# Substitutions in a nanobody directed at a YchJ-like domain

The starting design is a 123-residue nanobody (VHH) modelled against a YchJ-like middle NTF2-like domain-containing protein from Flavobacteriaceae. All structures and binding outcomes described here are computational predictions, not measurements. Residues are numbered sequentially along each chain, without an antibody numbering scheme.

Target sequence: MECPCGSEHKLADCCMPFLQGSQYPTTAEALMRSRYTAYVVANAKYLIDTTHPRTRHLYSKKSILQWASENQWLRLEIESASALQIVFRAYFKDAKGQDHQHYENSTFEFLGEKLYYVSGTFEE

Starting nanobody sequence: QVQLQESGGGLVQAGSSLRLACAATGSYFRILEMGWYRQAPGKQRGMVAIIAEDGSTNYADSVKGRFTISRDNAKNTVYLQMNSLKPEDTATYYCHAKVVRQRLFSAKPRDYWGQGTQVTVSS

Predicted complex (target, then binder):
């Protein structure tokens, strides 16, 4: 089964070890891809746990699950990647069958040895 | 979008009671705080009562003991029970909500206001 993140690797060899907790992403791109895959498989715990503690309070499992379950996730495109910033587009289809894009410039930070998602800017 | 719909205002005699309601509707939001503010003609809008996500409440001194705020989480609705109304309570009452709007990974705090409901207390 190919990984939903679009890496062209199998899920078992790409994002699944991160989602299962046997490995932890060491680059912003790997963390970003694993978080997208977590949305595709509706893994809200992973999304909360990989959000930096200083911004984590803004998120809820209920809202994450609603986003994940009400939309059909089509693909992920990484437009640029640096040590601590990722610019990406996520493509999805809503419950009415209409196509949408989510464009985001995401910021990441280390807390100790682990990398966390902090926040993103996006157009509404 | 998040929308706030107020109801329950009106004209009453001093000493009477009224109950205001405000329902929050929309998708992909989480309520951090809801409450009521009021504005009389020529005055600034001021806090009346607020209730936070954890259930804690805060009241303006002028309404303590007379007004009670409560919440129905299943309906995303807050209520303001206003007892022992005075002419000084005459104002437009506005519902306010602090929410977090979420879109995929991102979450943004947002403030929303209702259109207002008139409360008039006659002597």
């Amino acid at each position: 089964m190919e990984c939903p993140c679009g890496s062209e690797h199998k899920l078992a060899d790409c994002c699944m070890p991160f989602l299962q907790g046997s490995q932890y992403p060491t680059t912003a791109e790997a963390l970003m891809r694993s978080r997208y895959t977590a949305y595709v498989v509706a893994n809200a715990k992973y999304l909360i746990d990989t959000t930096h503690p200083r911004t984590r309070h803004l998120y809820s499992k209920k809202s994450i699950l609603q986003w994940a379950s009400e939309n059909q996730w089509l693909r992920l495109e990484i437009e640029s990647a640096s040590a601590l910033q990722i610019v990406f587009r996520a493509y999805f289809k809503d419950a009415k069958g209409q196509d949408h894009q989510h464009y985001e410039n995401s910021t990441f930070e280390f807390l100790g040895e682990k990398l966390y998602y902090v926040s993103g800017t996006f157009e509404e | 979008q998040v929308q706030l719909q107020e109801s329950g205002g009106g004209l009453v005699q001093a000493g009477s009671s009224l109950r205001l309601a405000c329902a929050a509707t929309g998708s992909y939001f989480r309520i951090l705080e809801m409450g009521w503010y009021r504005q009389a003609p020529g005055k600034q809008r001021g806090m009346v009562a607020i209730i936070a996500e954890d259930g804690s409440t805060n009241y303006a001194d002028s309404v303590k003991g007379r007004f009670t705020i409560s919440r129905d989480n299943a309906k995303n609705t807050v209520y303001l029970q206003m007892n022992s109304l005075k002419p000084e309570d005459t104002a437009t009452y506005y519902c306010h909500a602090k929410v977090v709007r979420q879109r995929l990974f991102s979450a943004k705090p947002r403030d929303y206001w209702g259109q207002g409901t008139q409360v008039t207390v006659s002597s």

The nanobody reaches the target mainly through CDR3. Its Leu104 and Phe105 sit in a largely aromatic pocket between the target's helices and strands, while its Arg103, Ser106 and Lys108 lie around target Phe122. In CDR1, binder Tyr28 rests against the helix bearing target Gln66 and Trp67. Each trial modifies the parent sequence, meaning the best design up to that point.

## Trial 1: tyrosine 28 to glutamine and glutamine 102 to threonine

Carrying these substitutions, the binder is predicted to attach less firmly. In the parent, binder Tyr28 contacts target Gln66 and Trp67 and hydrogen-bonds to Glu70, while Gln102 in CDR3 hydrogen-bonds to target Tyr39 and Trp67. The variant cannot be placed reliably, so its contacts are unknown and neither change can be singled out. Both are discarded.

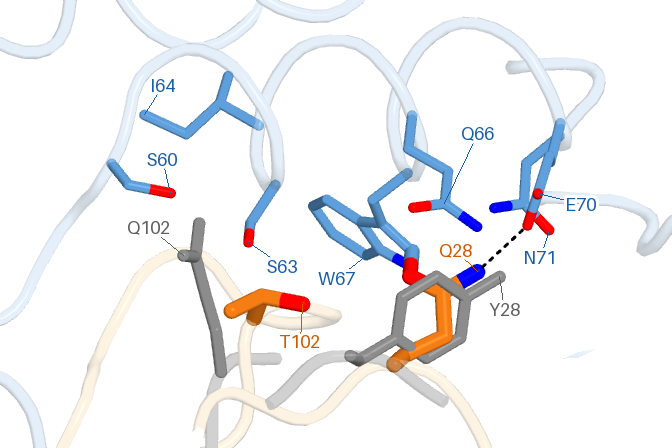
Tyrosine 28 to glutamine and glutamine 102 to threonine near target Ser63, Gln66, Trp67 and Glu70, with old side chains gray, new ones orange and target residues blue. The close-ups each come from a single predicted structure, whose polar contacts are dashed; some don't hold up in repeat predictions, and the text doesn't count them.

## Trial 2: arginine 103 to tyrosine and alanine 107 to valine

With these CDR3 substitutions, the predicted result is an improvement in binding. Binder Arg103 lies against target Trp67, His102 and Phe122. Tyr103 keeps the Phe122 contact, bonds to His102 through its backbone and adds a hydrogen bond to Glu124. Binder Val107 meets target Leu58 and Tyr59 as alanine does, but with more nonpolar surface. Either change could account for the gain, and both enter the parent sequence.

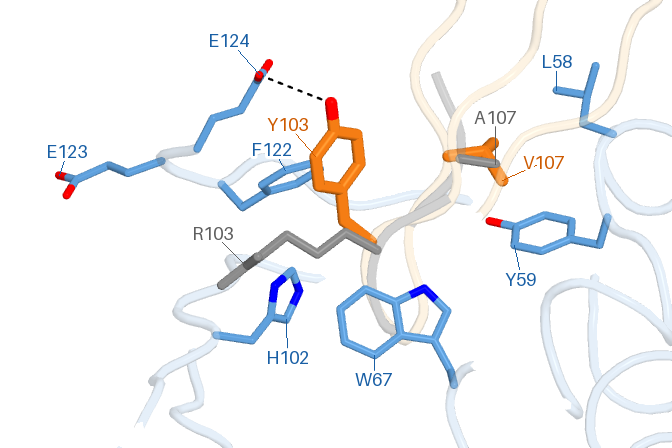
Arginine 103 to tyrosine and alanine 107 to valine, with target Leu58, Tyr59, His102, Phe122 and Glu124.

## Trial 3: lysine 108 to tyrosine and arginine 110 to lysine

Swapping in this CDR3 pair is expected to leave a weaker binder. In the parent, binder Lys108 and Arg110 both form salt bridges with target Glu124. Tyr108 retains only the contact with target Phe122, and Lys110 has no lasting partner. The lost charge pairing is a plausible cause, and neither substitution is kept.

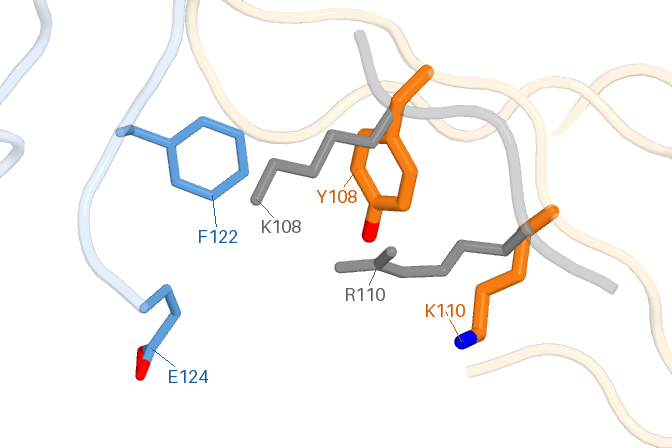
Lysine 108 to tyrosine and arginine 110 to lysine, with target Phe122 and Glu124.

## Trial 4: serine 106 to glycine

The predicted consequence of glycine at this CDR3 position is weakened binding. Binder Ser106 hydrogen-bonds to target Glu104 and Tyr117 and rests against Phe122, whereas glycine only grazes them. Removing the side chain probably leaves a gap and may loosen the loop. Serine stays.

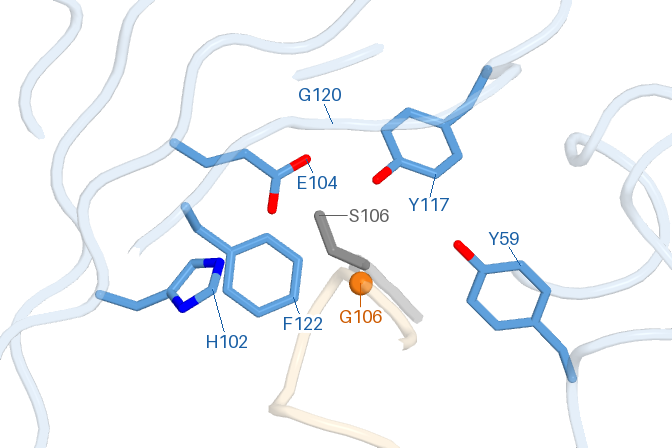
Serine 106 to glycine, with target Glu104, Tyr117 and Phe122.

## Trial 5: lysine 108 to tryptophan

For tryptophan at position 108, the prediction is much poorer binding. Binder Lys108 lies along target Phe122 and pairs with Glu124, but the variant yields no trustworthy arrangement of the complex. A bulky, neutral ring may fit badly where a flexible, charged chain lies comfortably. The substitution is dropped.

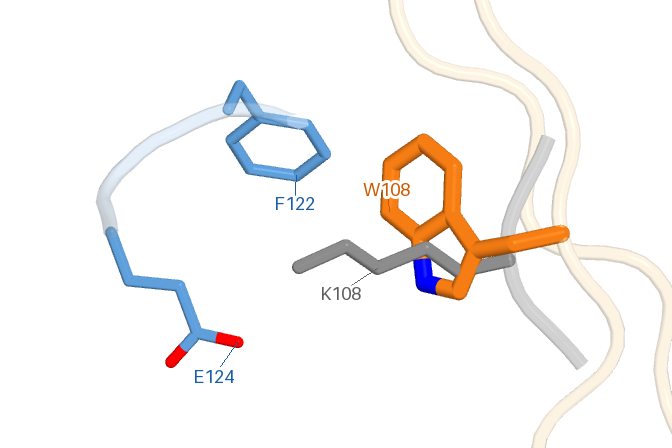
Lysine 108 to tryptophan, with target Phe122 and Glu124.

## Trial 6: tyrosine 28 to aspartate

With aspartate at this CDR1 position, the binder is expected to hold less firmly. Binder Tyr28 covers target Gln66 and Trp67 and bonds to Glu70, while Asp28 merely brushes Gln66. The short side chain probably cannot replace the ring's surface, and its charge is ill suited to a neighboring glutamate. Tyrosine is retained.

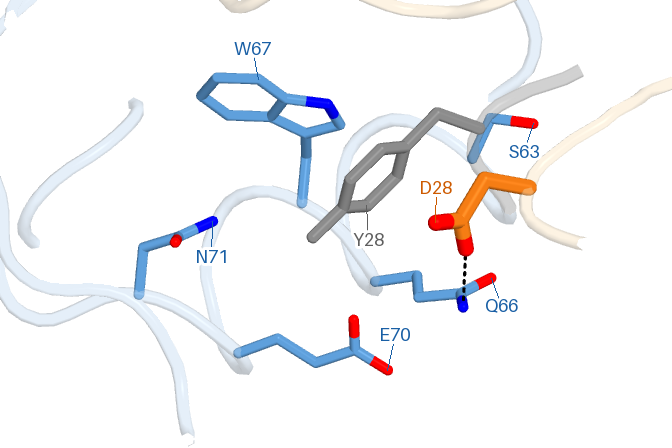
Tyrosine 28 to aspartate, with target Gln66, Trp67 and Glu70.

## Trial 7: tyrosine 103 to leucine

Were the binder to take on leucine here, the predicted result would be a large loss of binding. Binder Tyr103 lies against target Phe122 and Glu124, but no dependable placement emerges with leucine. Hydrophobicity alone appears insufficient, although there are no modelled contacts to confirm this. The parent is unchanged.

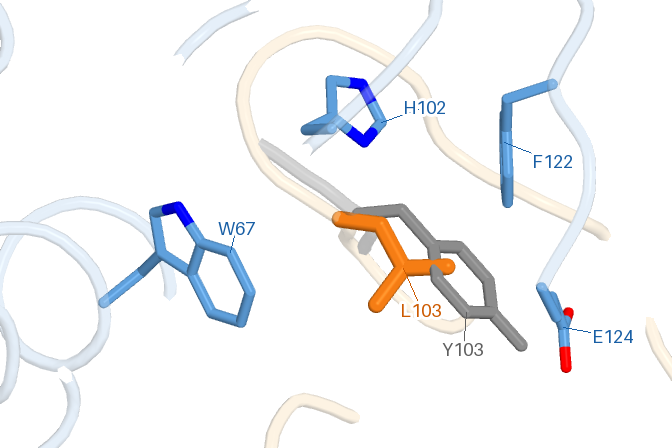
Tyrosine 103 to leucine, with target His102, Phe122 and Glu124.

## Trial 8: lysine 108 to arginine

Introducing arginine at position 108 is predicted to make a stronger binder. Like lysine, binder Arg108 lies on target Phe122, but it trades the Glu124 salt bridge for a hydrogen bond to the backbone of target Gly120. Its longer reach and flat guanidinium group may suit this strand better, while preserving the charge and flexibility that tyrosine and tryptophan lack. Arg108 is carried forward.

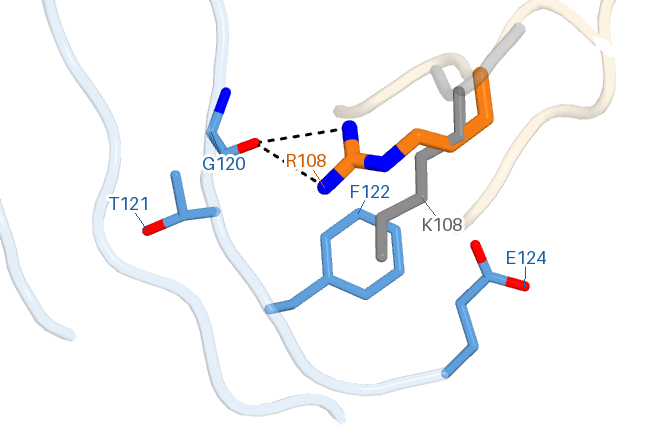
Lysine 108 to arginine, with target Gly120, Phe122 and Glu124.

## Trial 9: leucine 104 to phenylalanine

The computed consequence of phenylalanine at this CDR3 position is strengthened binding. Binder Leu104 contacts target Tyr39, Trp73, Phe88 and His102. Phe104 keeps these, along with the backbone hydrogen bond to Tyr39, and extends to Tyr36, Trp67 and Ala90, suggesting that it fills the aromatic pocket more completely. Nearby, binder Gln102 gains hydrogen bonds to target Ser63 and the Ile64 backbone, though binder Tyr103 loses its bond to Glu124. Phe104 joins the parent sequence.

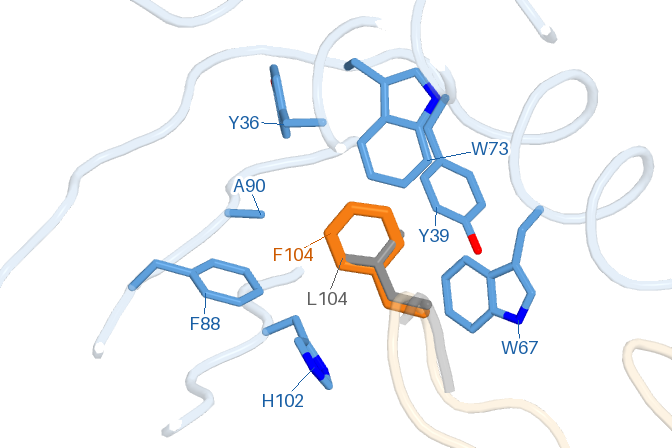
Leucine 104 to phenylalanine, with target Tyr36, Tyr39, Trp67, Trp73, Phe88 and His102.

## Trial 10: arginine 110 to serine

For serine at position 110, the outlook is poorer predicted binding. Binder Arg110 forms a salt bridge with target Glu124, which the short, neutral serine does not reach. Binder Arg108 takes over that pairing but gives up its bond to target Gly120, so the two arginines seem most useful in separate roles. Arg110 stays.

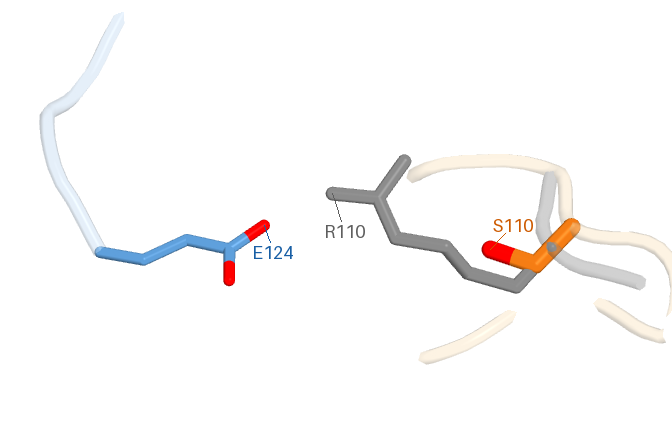
Arginine 110 to serine, with target Glu124.

## Trial 11: tyrosine 103 to isoleucine

Carrying isoleucine here, the binder is predicted to attach less firmly. Binder Ile103 touches target Phe122 and Glu124 as tyrosine does, but binder Gln102 loses its bonds to target Ser63 and Ile64, and binder Phe104 loses contact with Trp67. An aliphatic residue may support the loop less well than a ring, though the contacts do not explain why leucine fares worse still. Isoleucine is not adopted.

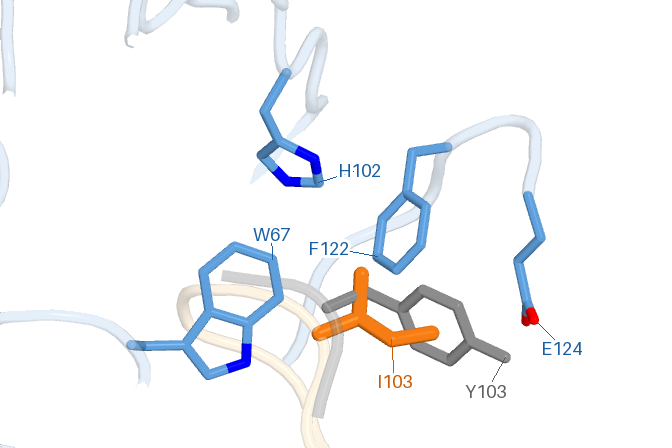
Tyrosine 103 to isoleucine, with target Trp67, Phe122 and Glu124.

## Trial 12: tyrosine 103 to lysine and phenylalanine 105 to leucine

With both CDR3 substitutions, the expected result is a large loss of binding. Binder Lys103 keeps target Phe122 but exchanges Glu124 for Trp67 and His102. Binder Leu105 preserves the backbone hydrogen bonds to target Tyr59 and Tyr117, yet no longer fits against Arg35, Tyr36 or Tyr117 as phenylalanine does. An underfilled pocket and the missing ring at 103 may both contribute. Neither change is kept.

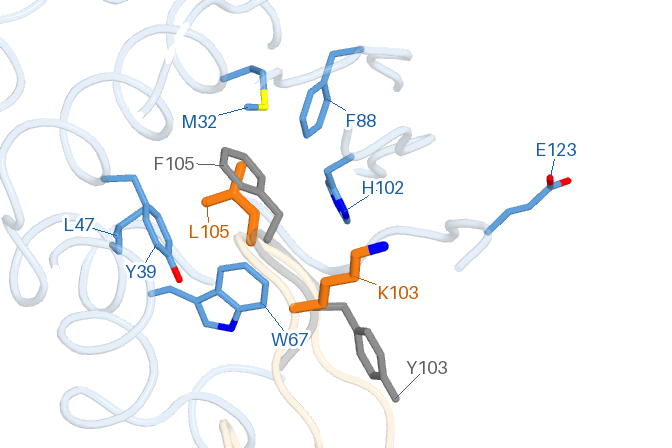
Tyrosine 103 to lysine and phenylalanine 105 to leucine, with target Met32, Tyr39, Trp67, Phe88 and His102.

## Trial 13: alanine 52 to arginine

Swapping in arginine at this CDR2 position is predicted to leave an about equally good binder. Neither alanine nor arginine makes sustained contact with the target, which probably explains why the added bulk and charge matter little. The parent keeps Ala52.

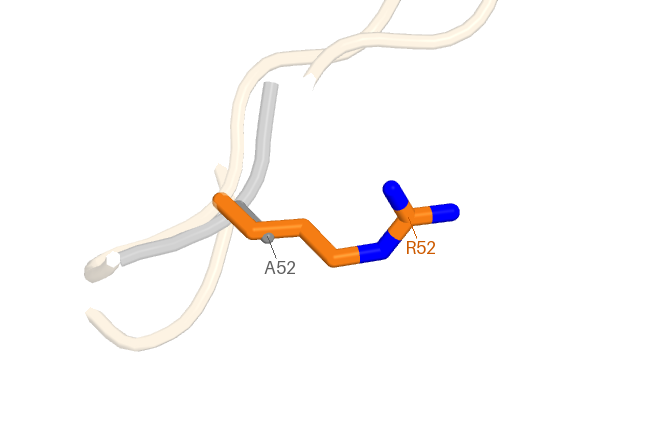
Alanine 52 to arginine, with no target residue close enough to be drawn.

## Trial 14: proline 109 to isoleucine

The modelled consequence of isoleucine at this CDR3 position is essentially preserved binding. Binder Pro109 has no persistent target partner, and Ile109 only skims target Leu58. The position appears peripheral, and the loop seems not to need proline's rigidity. The parent is left as it is.

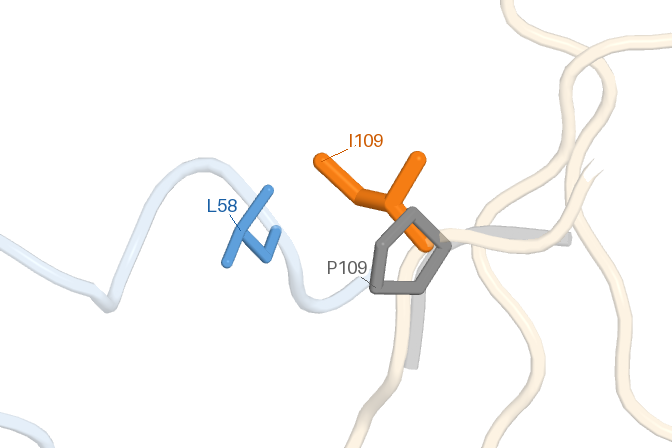
Proline 109 to isoleucine, with target Leu58.

## Trial 15: phenylalanine 29 to leucine and phenylalanine 104 to tyrosine

For this pair, the prediction is much poorer binding. In CDR1, binder Phe29 lightly touches target Ser63, and leucine loses that contact. Binder Tyr104 retains only target Trp67 from the pocket around Phe104, and binder Phe105 shifts toward target Trp73, Ala90 and His102. The pocket may lack room for a hydroxyl, although an effect of Leu29 cannot be excluded. Both substitutions are discarded.

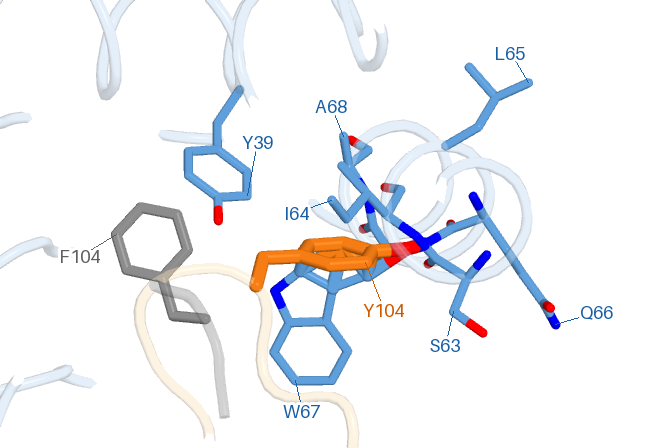
Phenylalanine 104 to tyrosine, with target Tyr39, Ser63, Ile64 and Trp67.

## Trial 16: tyrosine 103 to phenylalanine

Bearing phenylalanine here, the binder is expected to attach with about equal firmness. Binder Phe103 keeps the contact with target Phe122 and loses that with Glu124. Set beside the leucine and isoleucine variants, this suggests that the ring matters more than its hydroxyl. Tyrosine remains in the parent.

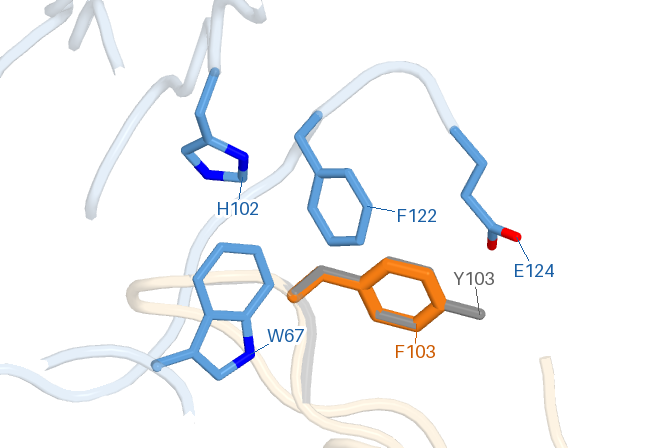
Tyrosine 103 to phenylalanine, with target Phe122 and Glu124.

## Trial 17: tyrosine 28 to asparagine

Were the binder to take on asparagine here, a large loss of binding would be predicted. In the current parent, binder Tyr28 lies against target Gln66 and Trp67 and hydrogen-bonds to Gln66 and Asn71. Asn28 keeps only the Trp67 contact, and binder Gln102 loses its bonds to target Ser63 and Ile64. Since a neutral replacement also fares badly, the missing ring is a likelier common cause than aspartate's charge. Tyr28 stays.

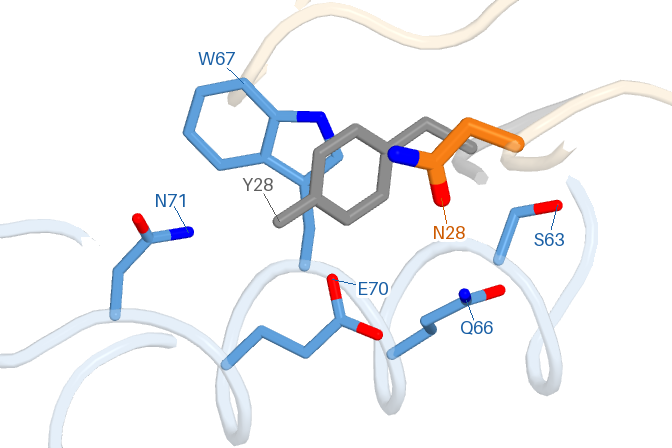
Tyrosine 28 to asparagine, with target Gln66, Trp67 and Asn71.

## Trial 18: serine 27 to arginine, serine 106 to alanine and proline 109 to isoleucine

Introducing these three substitutions is predicted to give a stronger binder. In CDR1, binder Ser27 only grazes target Gln66 and Glu70, whereas Arg27 forms a salt bridge with Glu70. Binder Ala106 gives up serine's hydrogen bonds but, unlike glycine, still rests on target Phe122, suggesting that a small side chain suffices. Binder Ile109, like proline, makes no lasting contact and is neutral on its own. The salt bridge is a plausible source of the gain, but it is not tested separately. All three are kept.

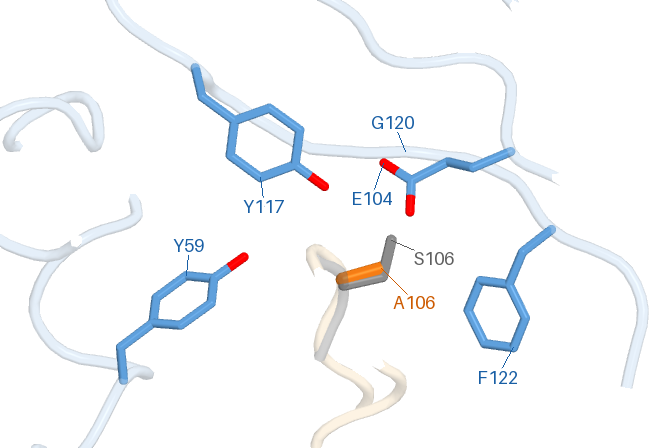
Serine 106 to alanine, with target Glu104, Tyr117 and Phe122.

## The resulting design

The best design overall is that of trial 18. It differs from the start by Arg27, Tyr103, Phe104, Ala106, Val107, Arg108 and Ile109. Its interface is modelled with confidence, and it is predicted to bind far better than the starting nanobody.

Final nanobody sequence: QVQLQESGGGLVQAGSSLRLACAATGRYFRILEMGWYRQAPGKQRGMVAIIAEDGSTNYADSVKGRFTISRDNAKNTVYLQMNSLKPEDTATYYCHAKVVRQYFFAVRIRDYWGQGTQVTVSS

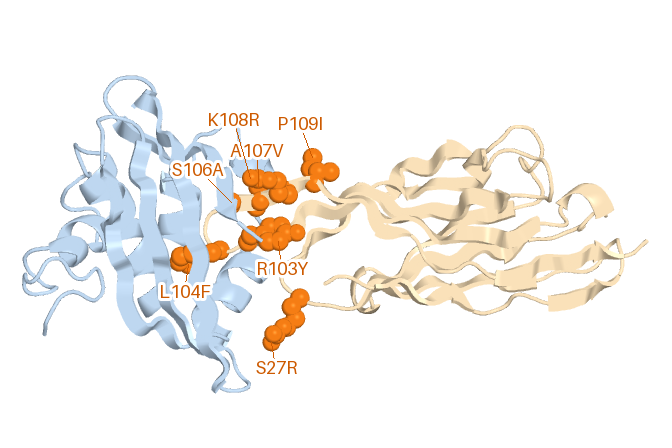
The whole final complex, with the target pale blue, the binder pale orange and side chains that differ from the start as orange spheres.

## What this target wants from a binder

The predictions favor phenylalanine at binder positions 104 and 105, filling the pocket lined by target Tyr36, Tyr39, Trp73, Phe88 and Tyr117. They also favor aromatic rings on either side: tyrosine at binder position 28 against target Gln66 and Trp67, and tyrosine or phenylalanine at 103 against target Phe122. Binder Gln102 supplies hydrogen bonds beside the pocket, position 106 suits alanine or serine, and valine at 107 fits against target Leu58 and Tyr59.

At the rim, the favored design uses arginines: binder Arg108 reaches the backbone of target Gly120, Arg110 pairs with Glu124, and Arg27 pairs with Glu70. Binder positions 52 and 109 appear tolerant.

The predictions argue against small polar residues at binder position 28, aliphatic residues at 103, glycine at 106, aromatic rings at 108 and serine at 110. Tyrosine at 104 and leucine at 105 also look unfavorable, though each is tested only alongside another substitution.